The target was a bacterial response regulatory domain-containing protein.

Target sequence: MKTLVVDDEKKIADVLAQRLVLRGFDATPVYDGGTALSLLGKGSFDSMILDLRLPDIDGIEVLRKTLEAFPHMRVVILSGHANDQDFKTCLELGAIACFHKPGKISELQAALTQSSENKNASH

Starting minibinder: QEEEEERQRIIRELERALERLEEEYEYMKRQFERPGASQEVQEAFERAYRRARSILEDLLAEVLRRQQ

Structure prediction before any mutation:
Amino acid sequence: MKTLVVDDEKKIADVLAQRLVLRGFDATPVYDGGTALSLLGKGSFDSMILDLRLPDIDGIEVLRKTLEAFPHMRVVILSGHANDQDFKTCLELGAIACFHKPGKISELQAALTQSSENKNASH
Amino acid sequence: QEEEEERQRIIRELERALERLEEEYEYMKRQFERPGASQEVQEAFERAYRRARSILEDLLAEVLRRQQ
Repeated sequence: MKTLVVDDEKKIADVLAQRLVLRGFDATPVYDGGTALSLLGKGSFDSMILDLRLPDIDGIEVLRKTLEAFPHMRVVILSGHANDQDFKTCLELGAIACFHKPGKISELQAALTQSSENKNASH
Repeated sequence: QEEEEERQRIIRELERALERLEEEYEYMKRQFERPGASQEVQEAFERAYRRARSILEDLLAEVLRRQQ
């Protein structure tokens, strides 16, 4: 499963991507929204883990642009600063799950590999 | 070659430790959800967990950055 890990905190993105690689994912870390959108346009990614706070583009806007271009992309939100309304907005836009940082690898992996929507992680 | 094999072993061990820490955190968090549990103790537990996790993440990140 080809997965993009988007987080401006380099340590978090690199560690999470490596933990996914050890679990059989083809995970690539990136550190801003612009690079993320560029890579999505060049590659065939199956899924994305997305931090909402990015230095260049609002993460909710990255989510919106991603799902407009790739409606079947599985997007999981992992954020340290999101409130309930942010997560509700992301789910309405089509994110399949939302989690607070630091996240639990087993839950992230389960969300990325499901074929149906997960109805937890809101409200 | 031998150094790269050792590096990969360390990566796997650090990731395993992170996974175990996440599992222990969930177990211990349930123990603090009872009524009457001290909020100060719960907050100290949360801080200890985040510190331990950060240490393991720092170590793993450092091993990932190392090059021969």

All structures and binding effects described here were predicted by computation, not measured in a laboratory.

## Candidate 1: Y49H

Tyr49, on the binder's second helix, only grazed the target's loop residue Pro102. The thing to know about Y49H is that it greatly weakened the predicted interaction. No reliable binding pose emerged, a loss that so light a contact did not explain.

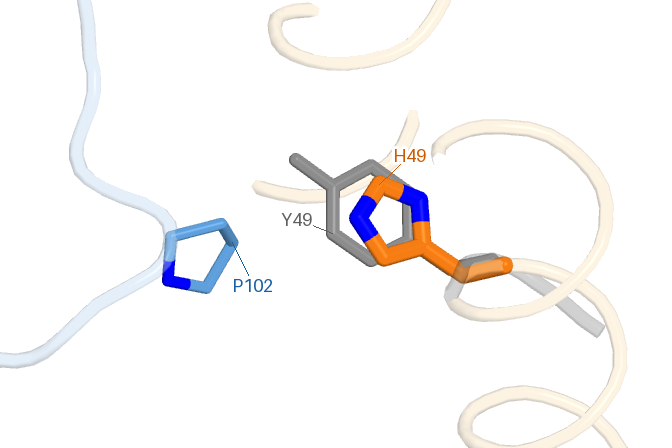
Y49H near target Pro102, overlaid on the earlier pose, with the old side chain gray, the new one orange and target residues blue. Only one of the repeated predictions is pictured each time, with dashes for its possible hydrogen bonds; the text goes by what most predictions agree on, which may be fewer bonds.

## Candidate 2: E19K and R53E

On the binder's first helix, Glu19 formed a salt bridge with target Arg23. On the second, Arg53 packed against target Pro102 and hydrogen-bonded to the backbone of Pro102 and Gly103, close to the like-charged Arg19.

With E19K and R53E in place, the binder appeared to fall far below the incumbent, the best design so far. It had no dependable pose. Lys19 may have repelled Arg23, but neither charge reversal was tested alone.

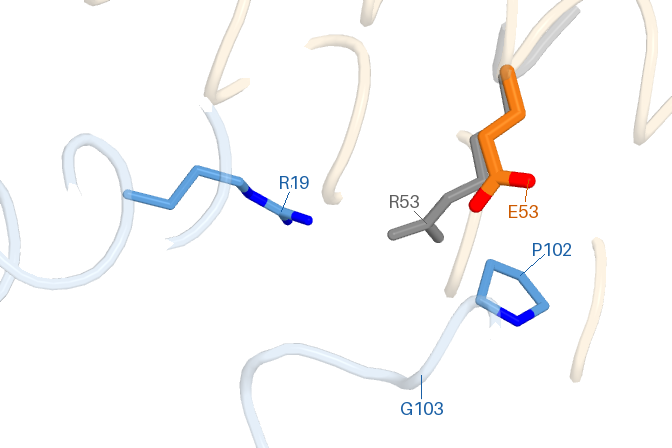
R53E with target Arg19, Pro102 and Gly103, overlaid on the earlier pose.

## Candidate 3: R53K

This substitution kept the positive charge of binder Arg53, beside the target's Pro102 loop. The predicted change in binding was a large decrease, again without a trustworthy pose. Lysine may have retained the repulsion from target Arg19 while losing arginine's flat, hydrogen-bonding tip.

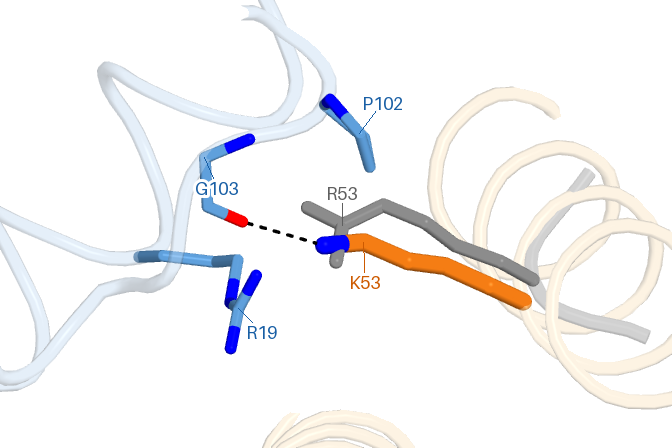
R53K with target Arg19, Pro102 and Gly103.

## Candidate 4: L60M

Leu60, on the binder's second helix, rested against target Val15. L60M turned out to strengthen the predicted interaction and gave a new incumbent.

Met60 kept Val15 and also reached target Gln18 and Arg19, while binder Glu15 gained packing against Arg23. The longer, flexible side chain probably covered more of the target helix.

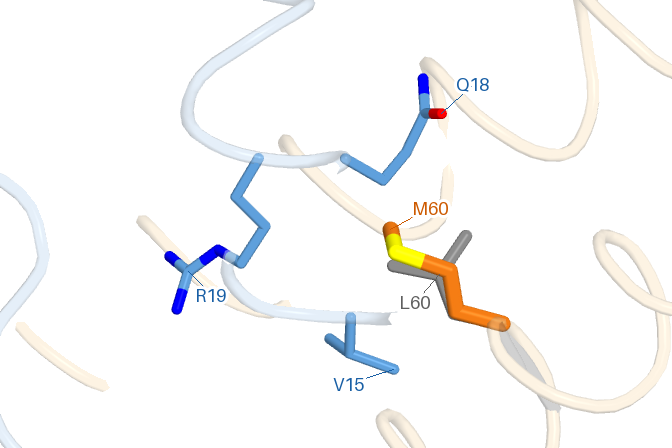
L60M with target Val15, Gln18 and Arg19.

## Candidate 5: L64I

A helical turn further on, binder Leu64 packed against target Asp14 and Gln18. With L64I in place, the binder appeared to match the incumbent, which stayed. Ile64 held on to Gln18 and traded Asp14 for Val15, suggesting that either hydrophobic shape suited this spot.

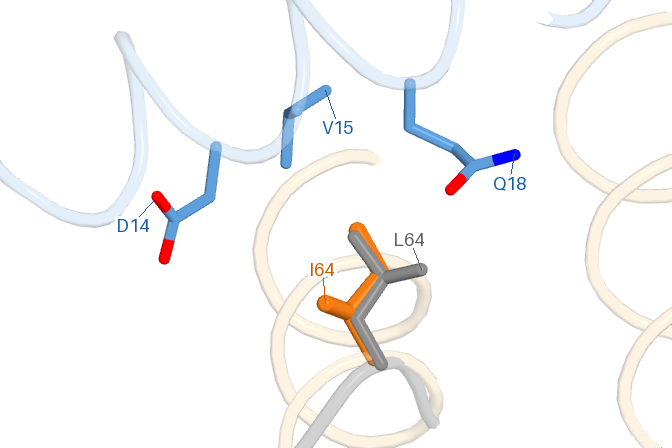
L64I with target Asp14, Val15 and Gln18.

## Candidate 6: D58N

Asp58, on the binder's second helix, formed a salt bridge with target Lys11. For D58N, the computed change in binding was negligible, and it was not kept. Neutral Asn58 only brushed Lys11, so the bridge probably contributed little.

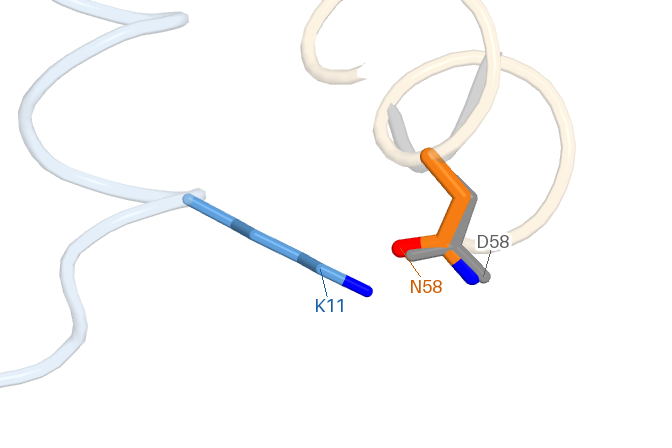
D58N with target Lys11.

## Candidate 7: L18Y and E22R

Both sites lay on the binder's first helix. Leu18 packed against target Arg19, while Glu22 formed a salt bridge with Arg19, leaned on Lys104 and hydrogen-bonded to the Ile105 backbone. Together, L18Y and E22R weakened the predicted interaction.

The pose shifted. Tyr18 added target Pro102, and Arg22 bonded to the His100 and Pro102 backbone and paired with Glu107, though it sat near positive Lys104. The Arg19 bridge disappeared, as did packing by binder Ile11 and Glu15 on the target's Gln18, Arg19 and Leu22. The new contacts apparently could not repay those losses.

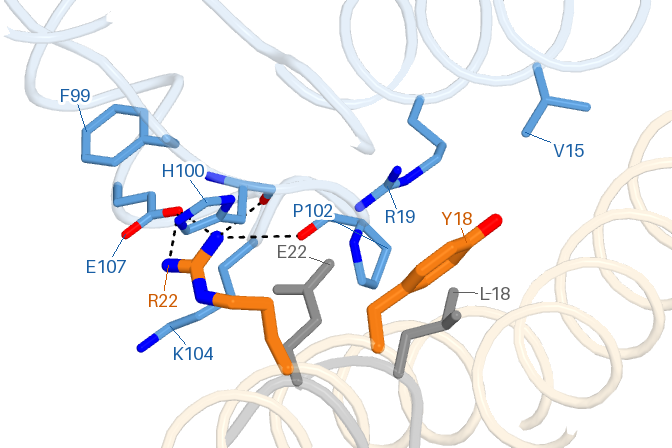
L18Y and E22R with target Val15, Arg19, Phe99, His100, Pro102, Lys104 and Glu107, the old binder overlaid on the new pose.

## Candidate 8: I11H and R53Y

Ile11, on the binder's first helix, touched target Gln18 and Leu22, and binder Arg53 held the Pro102 loop. With I11H and R53Y in place, the binder appeared to trail the incumbent badly.

His11 kept the same partners. Tyr53 packed against Pro102 and hydrogen-bonded to Arg19, but no longer to the loop backbone. A more polar residue at 11 or a bulky ring at 53 could have been responsible.

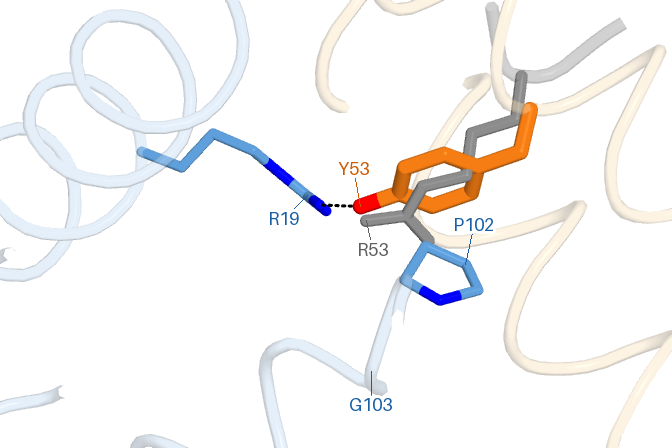
R53Y with target Arg19, Pro102 and Gly103.

## Candidate 9: A61V

Ala61, on the binder's second helix, lay just within reach of target Lys11 and Val15. Predicted binding showed essentially no change for A61V, and the incumbent stood. Val61 packed against Lys11, so there seemed to be room for extra bulk but little reward.

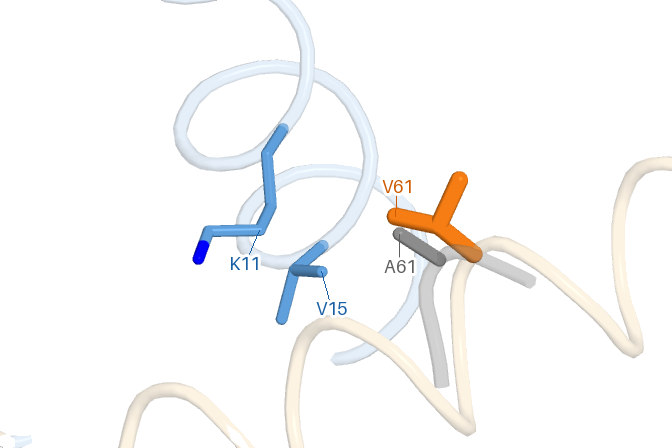
A61V with target Lys11 and Val15.

## Candidate 10: E22Q and E57Y

Binder Glu22 linked target Arg19 with Lys104 and Ile105, while Glu57, on the second helix, lay against target Lys11. The main point about E22Q and E57Y is that they sharply weakened the predicted interaction.

No convincing pose was found. Both removed negative charge facing a positive surface, a plausible cause, though their effects could not be separated.

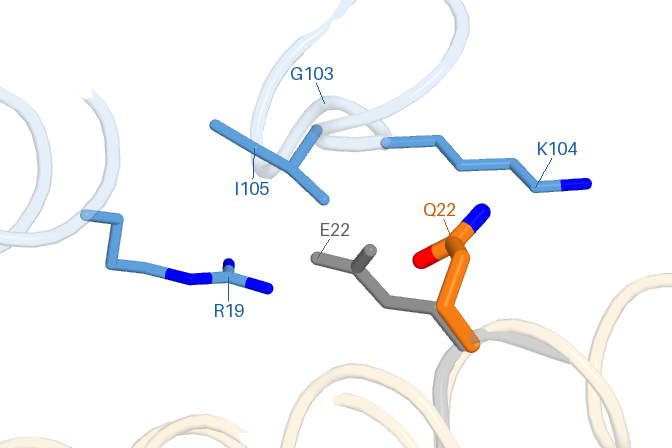
E22Q with target Arg19, Gly103, Lys104 and Ile105, overlaid on the earlier pose.

## Candidate 11: R53H

Binder Arg53 still bonded to the target's loop backbone, close to positive Arg19. With R53H in place, the binder was predicted to outbind the incumbent, and replaced it.

His53 kept the Pro102 packing without the backbone hydrogen bonds, and binder Glu23 gained a salt bridge to target Lys104. Those hydrogen bonds were evidently dispensable. A compact, mostly neutral ring probably fitted against the proline while easing repulsion from Arg19.

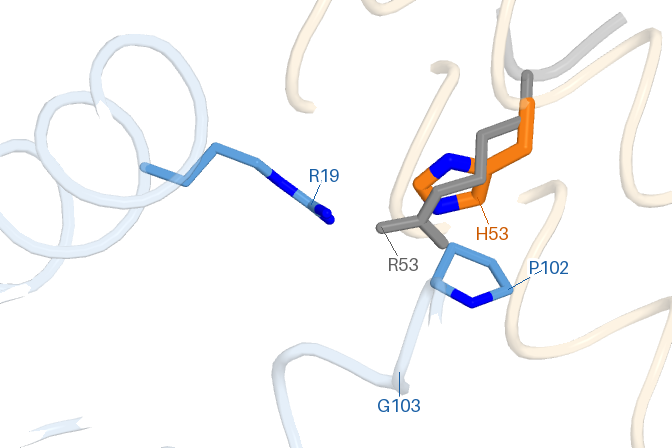
R53H with target Arg19, Pro102 and Gly103.

## Candidate 12: Q8M and E23S

On the binder's first helix, Gln8 had no lasting target contact and Glu23 paired with target Lys104. The computed effect of Q8M and E23S was close to none, and neither was kept.

Met8 skimmed target Gln18 and Leu22, while Ser23 lost contact. The bridge was probably worth little, unless Met8 offset its loss.

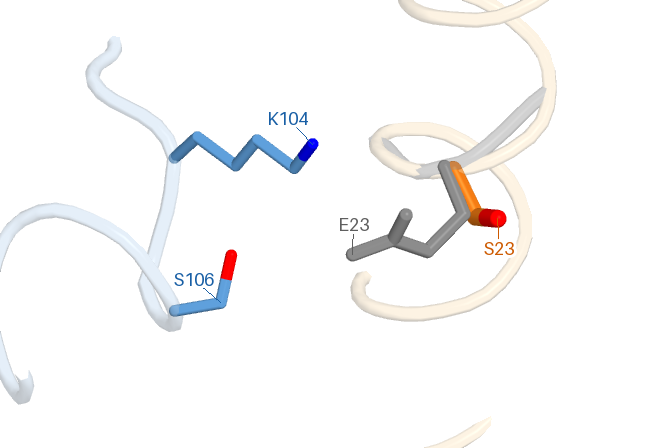
E23S with target Lys104 and Ser106.

## Candidate 13: R9A

Arg9, on the binder's first helix, made no steady contact with the target. R9A left the predicted interaction essentially alone and was not adopted. Ala9 also stayed out of contact, which likely explained the indifference.

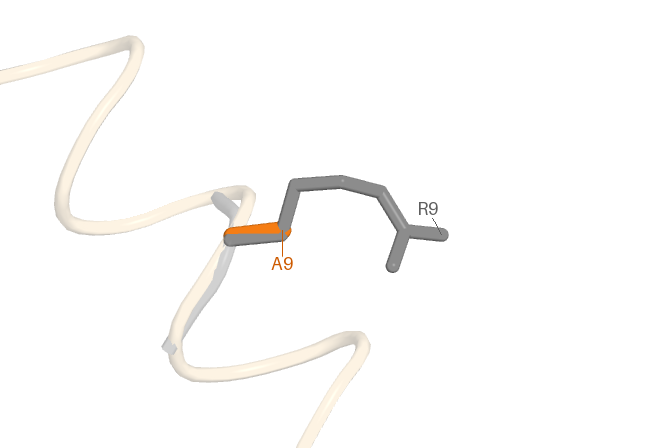
R9A, with no target residue close enough to draw.

## Candidate 14: H53I

Binder His53 sat against target Pro102. With H53I in place, the binder appeared to underperform the incumbent.

Ile53 still touched Pro102, but the bridge from binder Glu23 to target Lys104 vanished. Since that bridge had seemed expendable, the branched side chain may simply have fitted the loop less well than histidine's flat ring.

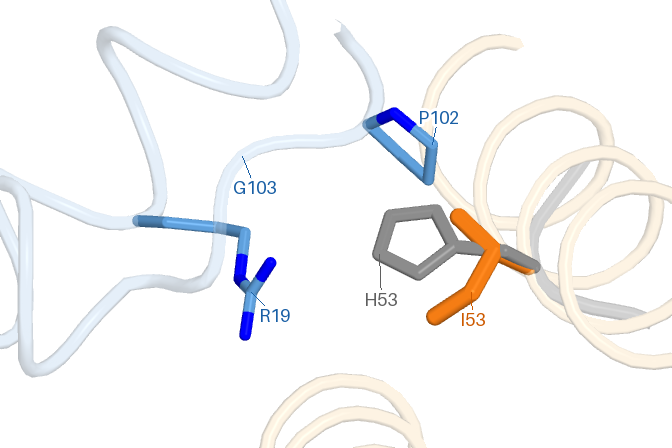
H53I with target Arg19, Pro102 and Gly103.

## Candidate 15: L18Y

Binder Leu18, which packed against target Arg19, was now changed on its own. The predicted result for L18Y was a large drop in binding.

Tyr18 still met Arg19, but binder Ile11 lost its packing on target Gln18, and binder Glu15 its packing on Leu22 and Arg23. The larger ring probably pushed the first helix off the target.

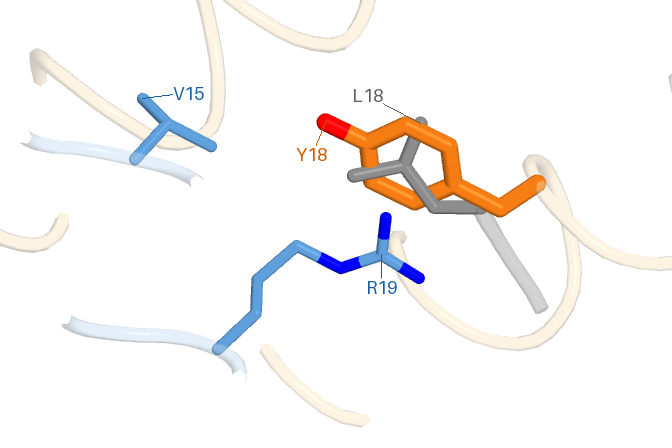
L18Y with target Val15 and Arg19.

## Candidate 16: E43D

Glu43, on the binder's second helix, had no persistent target partner. What stood out about E43D was how little it changed the predicted interaction, so the incumbent remained. Asp43 kept the charge and likewise made no steady contact.

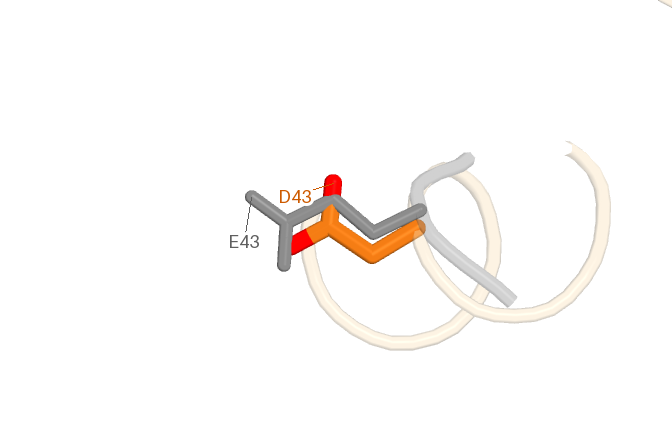
E43D, with no target residue near enough to show.

## Candidate 17: E4R and E15D

On the binder's first helix, Glu4 made no steady contact. Glu15 formed salt bridges with target Arg19 and Arg23 and packed against both, as well as Leu22. With E4R and E15D in place, the binder was predicted to bind better and became the incumbent.

Arg4 remained out of contact, while Asp15 kept the bridges and the Leu22 packing. Binder Glu19 gained target Ile105, and binder Ile11 lost Leu22. The shorter acid may have seated the helix better, but neither substitution was tested alone.

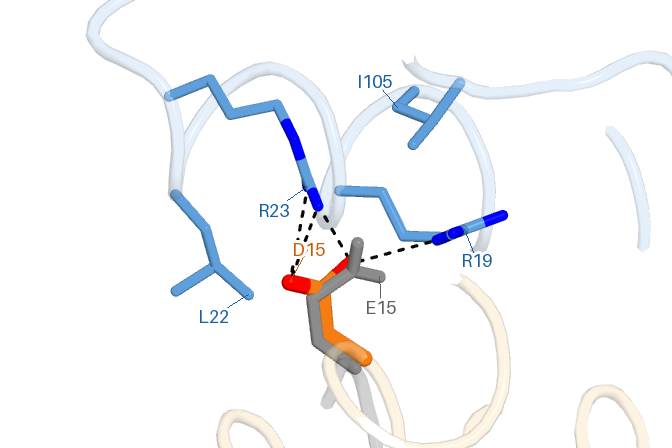
E15D with target Arg19, Leu22, Arg23 and Ile105.

## Candidate 18: R51K and S54D

On the binder's second helix, Arg51 had no stable target contact and Ser54 hydrogen-bonded to target Lys11. The computed change for R51K and S54D was negligible, and neither was carried forward.

Lys51 found no partner, while Asp54 formed a salt bridge with Lys11. With binder Glu57 and Asp58 already nearby, another acid probably added little.

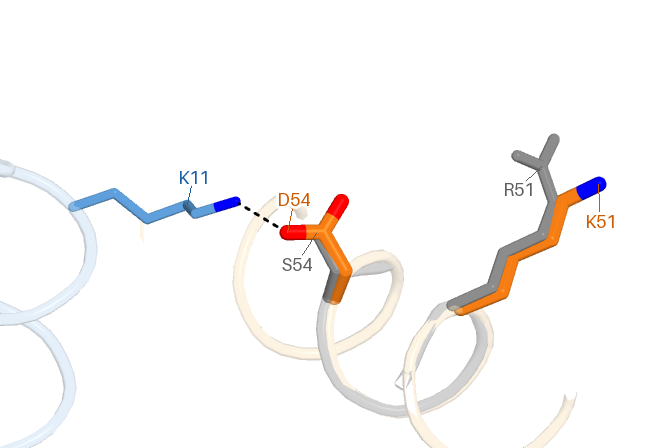
R51K and S54D with target Lys11.

## The best design and what the target favored

Candidate 17 was the best overall, carrying E4R, E15D, R53H and L60M. It had a confidently modelled interface and was predicted to bind far better than the starting design.

Final sequence: QEEREERQRIIRELDRALERLEEEYEYMKRQFERPGASQEVQEAFERAYRRAHSILEDLMAEVLRRQQ

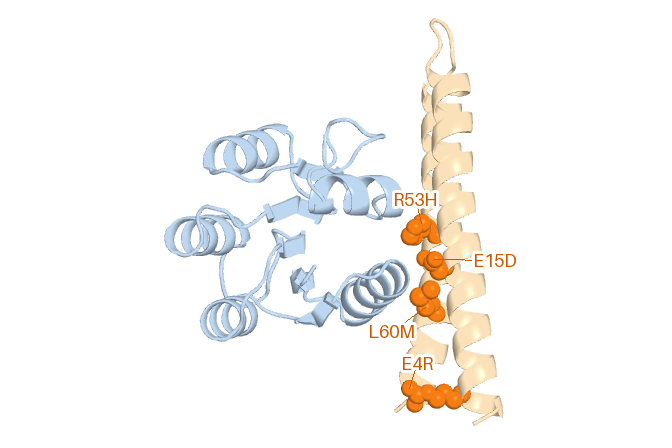
The final complex, with the target pale blue, the binder pale orange and side chains that differ from the start as orange spheres.

The predictions favored acids at binder positions 15, 19 and 22, facing target Arg19 and Arg23, although each was changed only alongside another substitution. They also favored moderately sized hydrophobic residues along the target helix: Ile11 at Gln18, Leu18 at Arg19, Met60 across Val15 and Arg19, and leucine or isoleucine at 64. Against target Pro102, they preferred tyrosine to histidine at binder position 49, and histidine to arginine, lysine or isoleucine at 53.

The changes to avoid were tyrosine at 18 and, less certainly, tyrosine at 53 or loss of the acids facing the target's arginines. Adding or removing a salt bridge to target Lys11 made little predicted difference, as did the lone substitutions away from the interface.